User: Which surface of the UPF0033 domain-containing protein does this antibody Fv cover?

Target: MSPIEISCIGETCITEHIVKFRNAYNKAKPGEIFILVGDNELGKKEILKAAEFMGIEIVEIKDSNNQWTIKFRKG

Starting Fv: VH: EVQLQQSGAELVRAGSSVKMSCKASGYTFTDHEMNWVKQRPGQGLEWIGYIDPRSGGAKYNEKFKGKTTLTVDKSSSTAYMQLRSLTSEDSAVYFCARMMIIYYALWLDYWGQGTTLTVSS VL: DIQMTQTTSSLSASLGDRVTISCRASQDIYNDVNWYQQKPDGTVSLLIYYTSKLYSGVPSRFSGSGSGTDYSLTISNLEQEDIATYFCQQLNDLPITFGGGTKLEIK

The two are predicted to dock like this:
Amino acid sequence: MSPIEISCIGETCITEHIVKFRNAYNKAKPGEIFILVGDNELGKKEILKAAEFMGIEIVEIKDSNNQWTIKFRKG
Amino acid sequence: EVQLQQSGAELVRAGSSVKMSCKASGYTFTDHEMNWVKQRPGQGLEWIGYIDPRSGGAKYNEKFKGKTTLTVDKSSSTAYMQLRSLTSEDSAVYFCARMMIIYYALWLDYWGQGTTLTVSS
Amino acid sequence: DIQMTQTTSSLSASLGDRVTISCRASQDIYNDVNWYQQKPDGTVSLLIYYTSKLYSGVPSRFSGSGSGTDYSLTISNLEQEDIATYFCQQLNDLPITFGGGTKLEIK
């Protein structure tokens, strides 16, 4: 079963990043992996701050070709 | 103290355009997205869109695409909303409202006083 | 789009009363509900964010509750200054949407 993956590519506004992060988190079941992909560094930073505050496990962070991928696990 | 001061009431003819302003003070303008909200008489609130003052990137409610353009002037800490091809349905009070983001939570913590637009035929 | 419904458009109550204003979402919004007050002069201010968190400077007689699709704002010990229209608002998904408002009047 493929994990939930949500794209923030092309989004410049921080609000959109946070909304998409929360939506991915809410759709994931406990223990599942969910993934966000984007190209805005401030958006990435704010998503990571939100995840840390919520105590959400960050499994992997990859940066390549002006894009980032963050893999999370819903506990 | 955070304040959002909006421009004065407008009386304009149908078919024309109008540009209204929202001047921010008491905070770092570029740290917060600015929202615009429409309220027709006796009706509820409709979100128009928001703009990120850092990039000038805007996100619009699909209902208002083609009707509105959101812009900012960072040097004067002022957000603008232009409405085009005005009709009587555009007669409303328009608010600007600051977006607050704390970790995962989002809300509109400070609102301008509103700008009343009256569109005459 | 997520619809927010406040079925009670107006409400009359007496000073000192406890009133509850209801708001229903068309789908689960995961507690992403804020409440706003609009005074008769048109002034809008935030009361409650994220279902139940009281915004700074707001009197403690205001409270919020709910989950899933059903949310409410409660005003205990109603005061004259509470004459206003109250709006719920979701930010679980874009576009941001508001309830139709509940106008509160004193008998």

Advisor: It covers a mostly helical face, from a loop at Thr12 and Cys13 through the stretch from Ile14 to Asn26, and across to a second stretch bearing Leu42, Lys49, Phe53 and Met54. All structures and outcomes here are computed, with nothing measured in a lab.

Binder residues carry VH or VL and are numbered sequentially along each chain; residues without a chain label are the target's. Each mutant is built on and compared with the current lead, initially the starting Fv.

User: What does VH E33D/Y103L do?

Advisor: It gives a large predicted loss. VH Glu33 hydrogen-bonds to the backbone of Ile14 and Thr15, while aspartate keeps only the bond to the Thr15 side chain, probably for lack of reach. VH Leu103 still meets Phe53 but gives up the tyrosine's contact with Lys49. Either swap could be responsible.

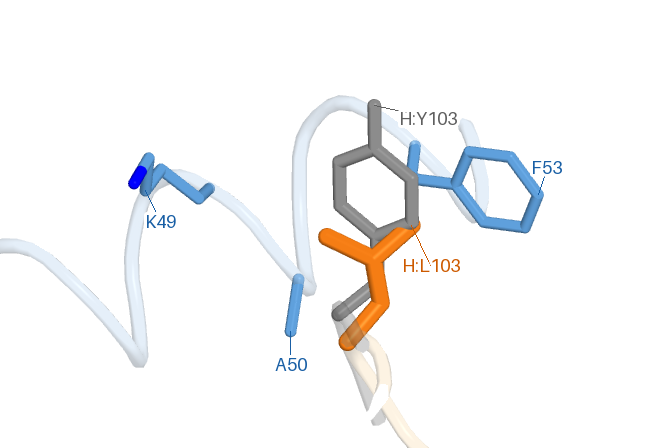
VH Y103L beside Lys49 and Phe53, with the old side chain gray, the new one orange and target residues blue. Throughout, dashed lines are the polar contacts of just the one model drawn; the discussion ignores those that don't recur across predictions.

User: And VH R54K/Y103R?

Advisor: Predicted binding is reduced. VH Arg54 rests against Leu42, which lysine only grazes. VH Arg103 keeps Phe53 but loses Lys49, as leucine does, suggesting that tyrosine spans the two better.

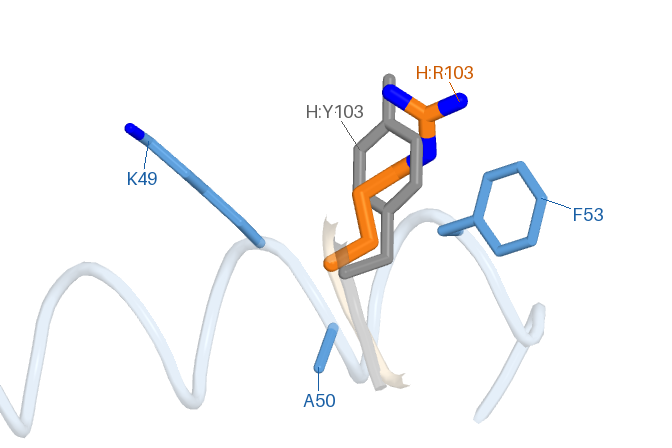
VH Y103R near Lys49, Ala50 and Phe53.

User: How does VH I101L/I102D fare?

Advisor: This is a predicted gain, and it becomes the current lead. VH Ile101 contacts Ile14, whereas leucine, branching farther from the backbone, reaches Ile18 and Glu46. That may be a better fit between the helices. VH position 102 has no stable target contact before or after, though its swap could contribute indirectly.

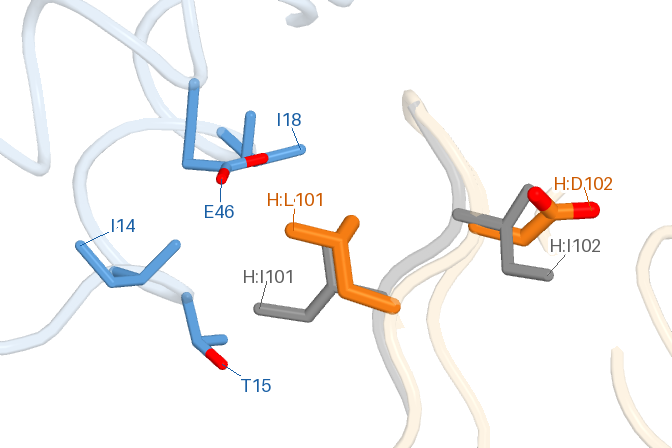
VH I101L/I102D with Ile14, Ile18 and Glu46.

User: What about VH K59G/L101A?

Advisor: Predicted binding is sharply reduced. Glycine removes the salt bridge from VH Lys59 to Glu16. VH Ala101 loses Glu46 and hardly reaches Ile18, and VH Met99 leaves Thr15. The missing charge pair and thinner packing probably both matter.

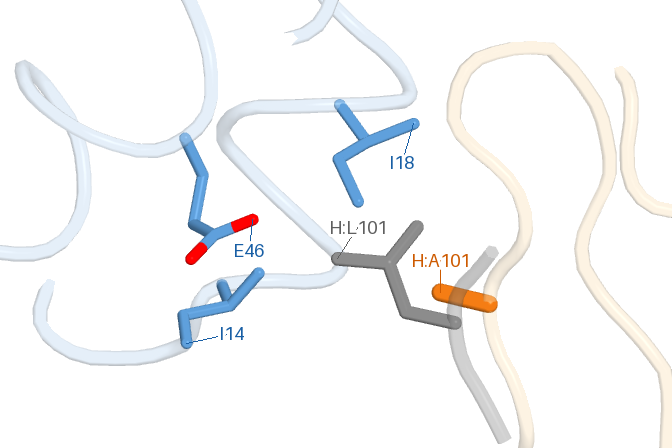
VH L101A with Ile14, Ile18 and Glu46.

User: What happens with VH Y50S/Y104R?

Advisor: The pair is predicted to be deleterious. VH Tyr50 lies against Cys13 and Thr15 and hydrogen-bonds to the Glu16 backbone; serine only skims the first two. VH Arg104 keeps its backbone bond to Arg22 but loses the ring's packing against Arg22, Phe53 and Met54, a patch that seems ill suited to another positive charge.

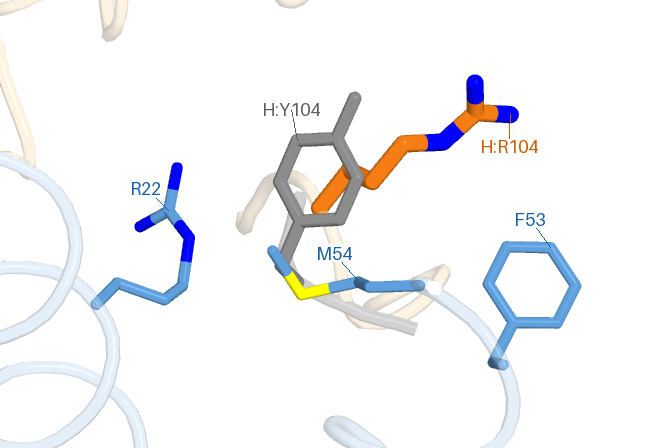
VH Y104R near Arg22, Phe53 and Met54, with the old binder overlaid on the new pose.

User: And VH Y50R with VL Y30T?

Advisor: The predicted loss is large. VH Arg50 trades the ring's packing for a hydrogen bond to Thr15 and a salt bridge to Glu16. VH Lys59 loses its own bridge to Glu16, so the new pairing may merely replace the old. VL Thr30 stays against Asn26 and adds a hydrogen bond, showing that new polar contacts need not mean a better design.

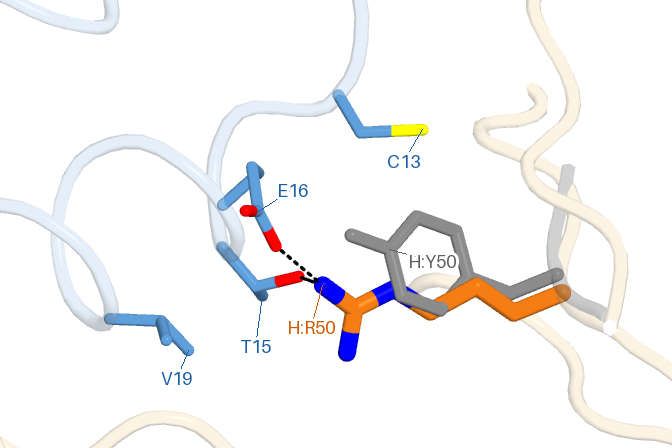
VH Y50R among Cys13, Thr15, Glu16 and Val19.

User: How about VH E33D with VL Y30K?

Advisor: Predicted binding is reduced. Here VH Asp33 retains Cys13 and its hydrogen bonds to Thr15, but again misses the Ile14 backbone. The first turn of a helix exposes backbone NH groups, which the longer glutamate seems better placed to cap. VL Lys30 contacts Asn26 as tyrosine does, leaving its share unclear.

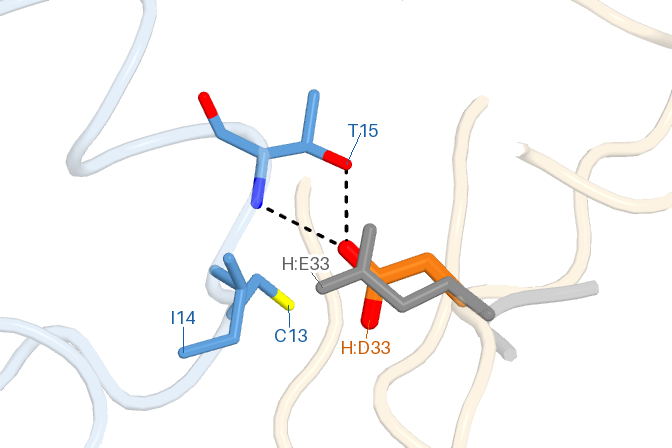
VH E33D beside Cys13, Ile14 and Thr15.

User: What comes of VH G57A with VL Y30G?

Advisor: A predicted loss. VH position 57 only brushes Thr12 and Cys13 either way. VL Gly30 replaces ring packing against Asn26 with backbone hydrogen bonds to Arg22 and Asn26. Other contacts shift too: VL Tyr50 engages Arg22, VH Tyr104 loses its backbone bond there, and VH Arg54 leaves Leu42. Removing the ring may disturb more than its own site.

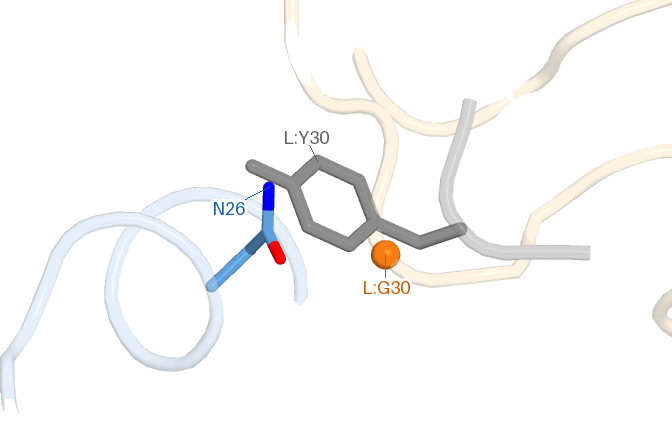
VL Y30G next to Asn26.

User: And VH Y104L with VL N92I?

Advisor: This mutant is predicted to be deleterious. VH Leu104 keeps Arg22 and Met54 and picks up Phe21 and Ala50, but loses Phe53. VL Ile92 settles against Arg22, where asparagine makes only light contact, while VH Leu106 leaves Ile18. Both replacements for VH Tyr104 lose Phe53, hinting that aromatic pairing matters.

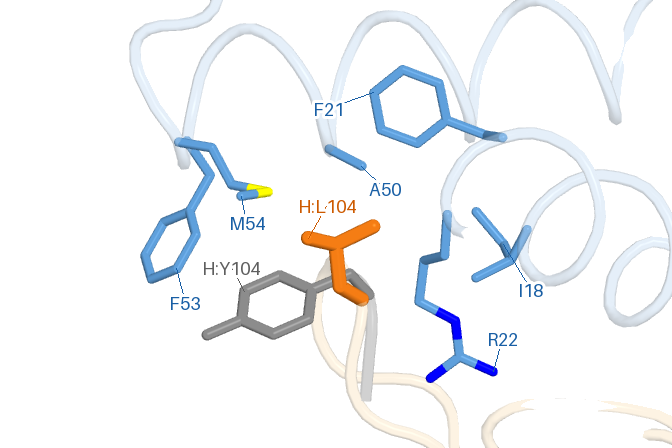
VH Y104L among Phe21, Arg22, Ala50, Phe53 and Met54.

User: What does VH G57V with VL L91P do?

Advisor: It reduces predicted binding. The backbone of VL Leu91 hydrogen-bonds to Arg22; proline, which constrains the backbone, loses that bond and just grazes Val19. VH Val57 gains contact with Cys13, but nearby VH Lys59 loses its salt bridge to Glu16, possibly through crowding.

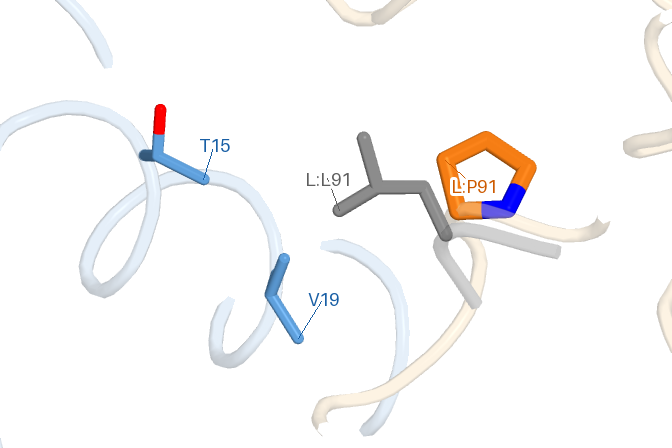
VL L91P near Thr15 and Val19.

User: What about VH D52S with VL D32Y?

Advisor: Predicted binding is improved, and both swaps join the current lead. VL Asp32 forms a salt bridge with Arg22, whereas tyrosine lies against it, and aromatic rings often pair well with arginine's flat, charged end. The VL Asn92 backbone also gains a bond to Arg22, and VH Tyr50 gains one to Glu16. VH position 52 stays in faint contact with Thr12 and Cys13. Neither swap can take the credit alone.

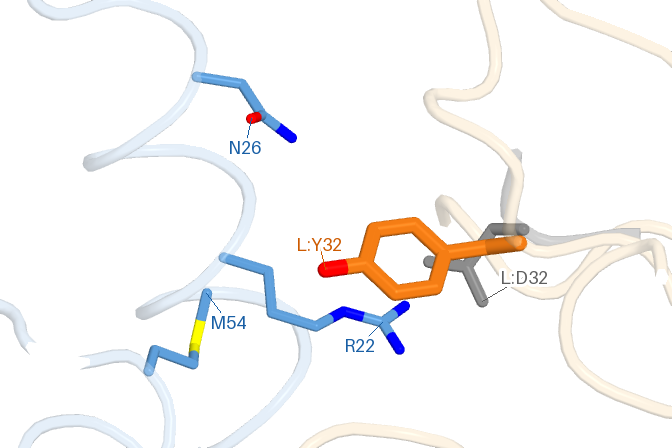
VL D32Y with Arg22, Asn26 and Met54.

User: And VH S52T with VL Y30E?

Advisor: There is a large predicted loss, which the contacts do little to explain. VH Thr52 skims Thr12 and Cys13 like serine, and VL Glu30 still meets Asn26. Elsewhere, VH Tyr50 loses its added bond to Glu16.

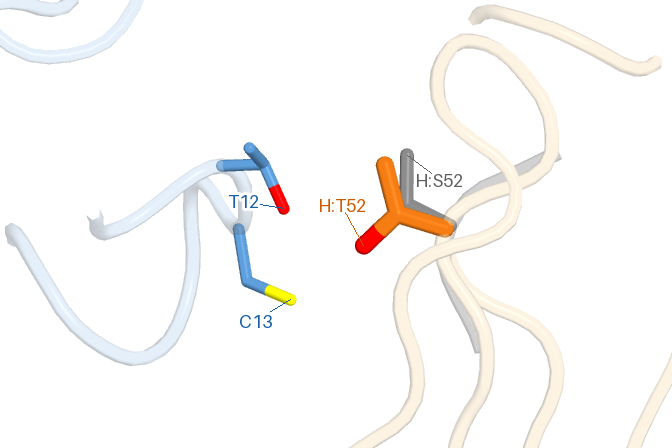
VH S52T beside Thr12 and Cys13.

User: How does VH Y50G with VL L91F fare?

Advisor: It is predicted to be strongly deleterious. Without VH Tyr50, that position loses its hydrogen bonds to Glu16 and nearly all its packing against Cys13 and Thr15, probably leaving a gap. VL Phe91 keeps the backbone bond to Arg22 and, along with VL Leu94, reaches Thr15, but this apparently fails to compensate.

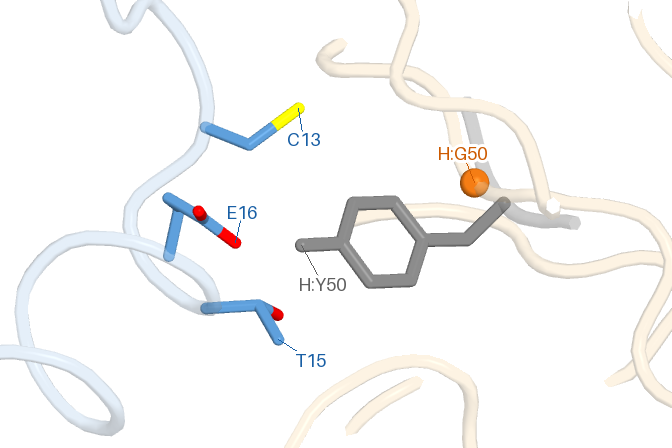
VH Y50G with Cys13, Thr15 and Glu16.

User: What happens with VH S55V and VL L91K?

Advisor: Predicted binding is greatly reduced. Both positions keep their contacts, a light touch on Thr12 and a backbone bond to Arg22 respectively. Elsewhere, VH Glu33 loses Cys13, VH Leu101 loses Ile18 and VH Tyr50 loses a bond to Glu16, while VH Tyr103 gains neighbours. The cause may be indirect, perhaps a poorly accommodated lysine charge.

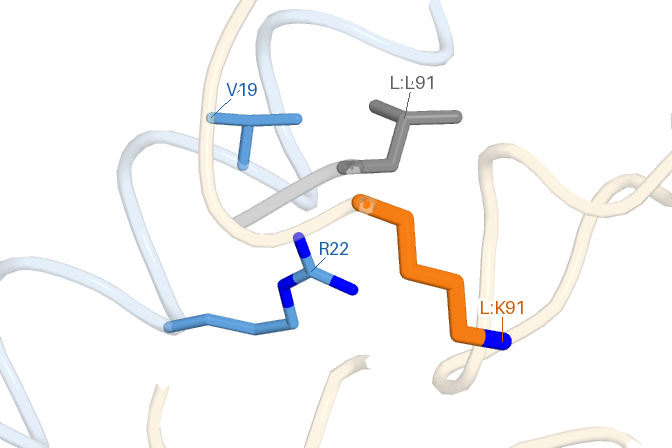
VL L91K near Val19 and Arg22.

User: And VH A105I/L108F?

Advisor: The pair is predicted to be beneficial and is carried into the current lead. VH position 105 only grazes Arg22 with either residue, and VH position 108 has no stable target contact. VH Glu33 gains packing against Ile14, while VH Leu101 loses Glu46 and VH Leu106 loosens from Ile18. These contacts do not explain the gain; the larger side chains might brace the loop.

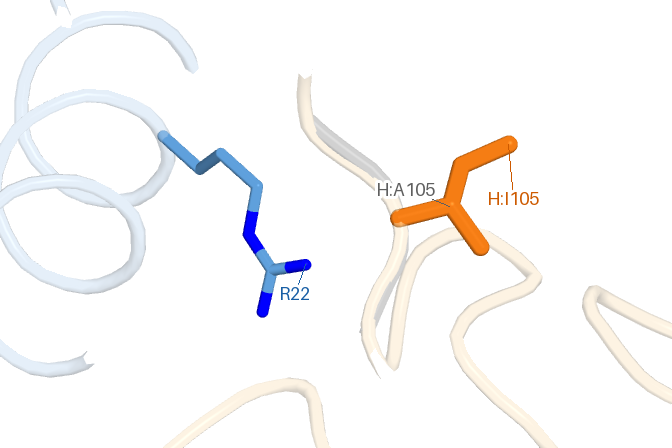
VH A105I next to Arg22.

User: What does VH E33M/L106H do?

Advisor: It brings a large predicted loss. Methionine lacks the carboxylate that bonds to Ile14 and Thr15, and only brushes Thr12 and Thr15. Neighbouring contacts with Thr12, Cys13 and Glu16 also go. VH His106 sits more closely against Thr15 and Ile18 than leucine and hydrogen-bonds to Arg22, so the missing helix cap is the likelier cause.

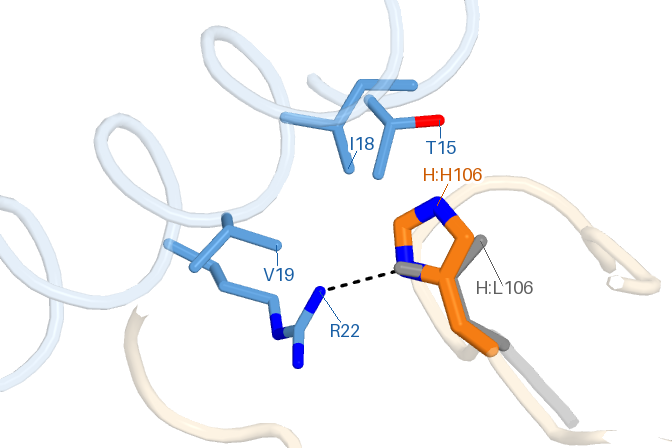
VH L106H among Thr15, Ile18, Val19 and Arg22.

User: Which design is best overall?

Advisor: The one carrying VH D52S/I101L/I102D/A105I/L108F and VL D32Y. Its predicted binding is greatly improved over the start, and its interface is modelled with confidence.

Final Fv: VH: EVQLQQSGAELVRAGSSVKMSCKASGYTFTDHEMNWVKQRPGQGLEWIGYISPRSGGAKYNEKFKGKTTLTVDKSSSTAYMQLRSLTSEDSAVYFCARMMLDYYILWFDYWGQGTTLTVSS VL: DIQMTQTTSSLSASLGDRVTISCRASQDIYNYVNWYQQKPDGTVSLLIYYTSKLYSGVPSRFSGSGSGTDYSLTISNLEQEDIATYFCQQLNDLPITFGGGTKLEIK

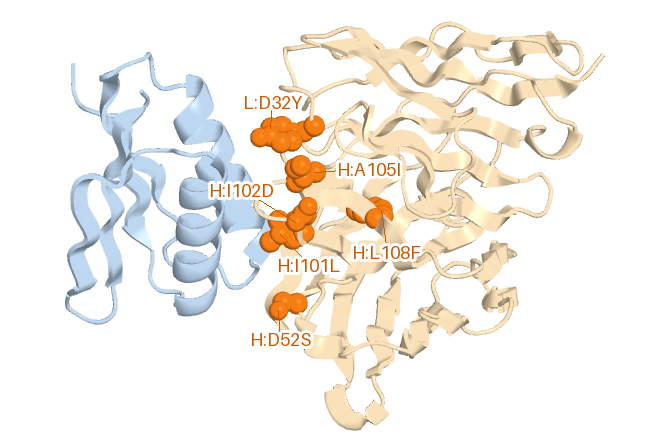
The whole final complex, with the target pale blue, the binder pale orange and side chains that differ from the start as orange spheres.

User: So what does this target want from a binder?

Advisor: The swaps come in pairs, so single-position preferences are inferences. Around Cys13 to Glu16, the predictions favor a long carboxylate at VH Glu33 to cap the helix, a hydrogen-bonding ring at VH Tyr50, and a positive charge at VH Lys59 facing Glu16.

Across the helices, they favor aliphatic VH Leu101 against Ile18, and aromatic VH Tyr103 and VH Tyr104 over Lys49, Phe53 and Met54, with bulky hydrophobic residues at VH positions 105 and 108. Arg22 is best surrounded by the rings of VL Tyr32 and VH Tyr104 and by backbone bonds from VH Tyr104, VL Leu91 and VL Asn92, while VL Tyr30 covers Asn26.

The predictions disfavor shortening or neutralizing VH Glu33, replacing the interface tyrosines, breaking the VH Lys59 salt bridge, and putting proline, phenylalanine or lysine at VL position 91, even when new contacts appear in exchange.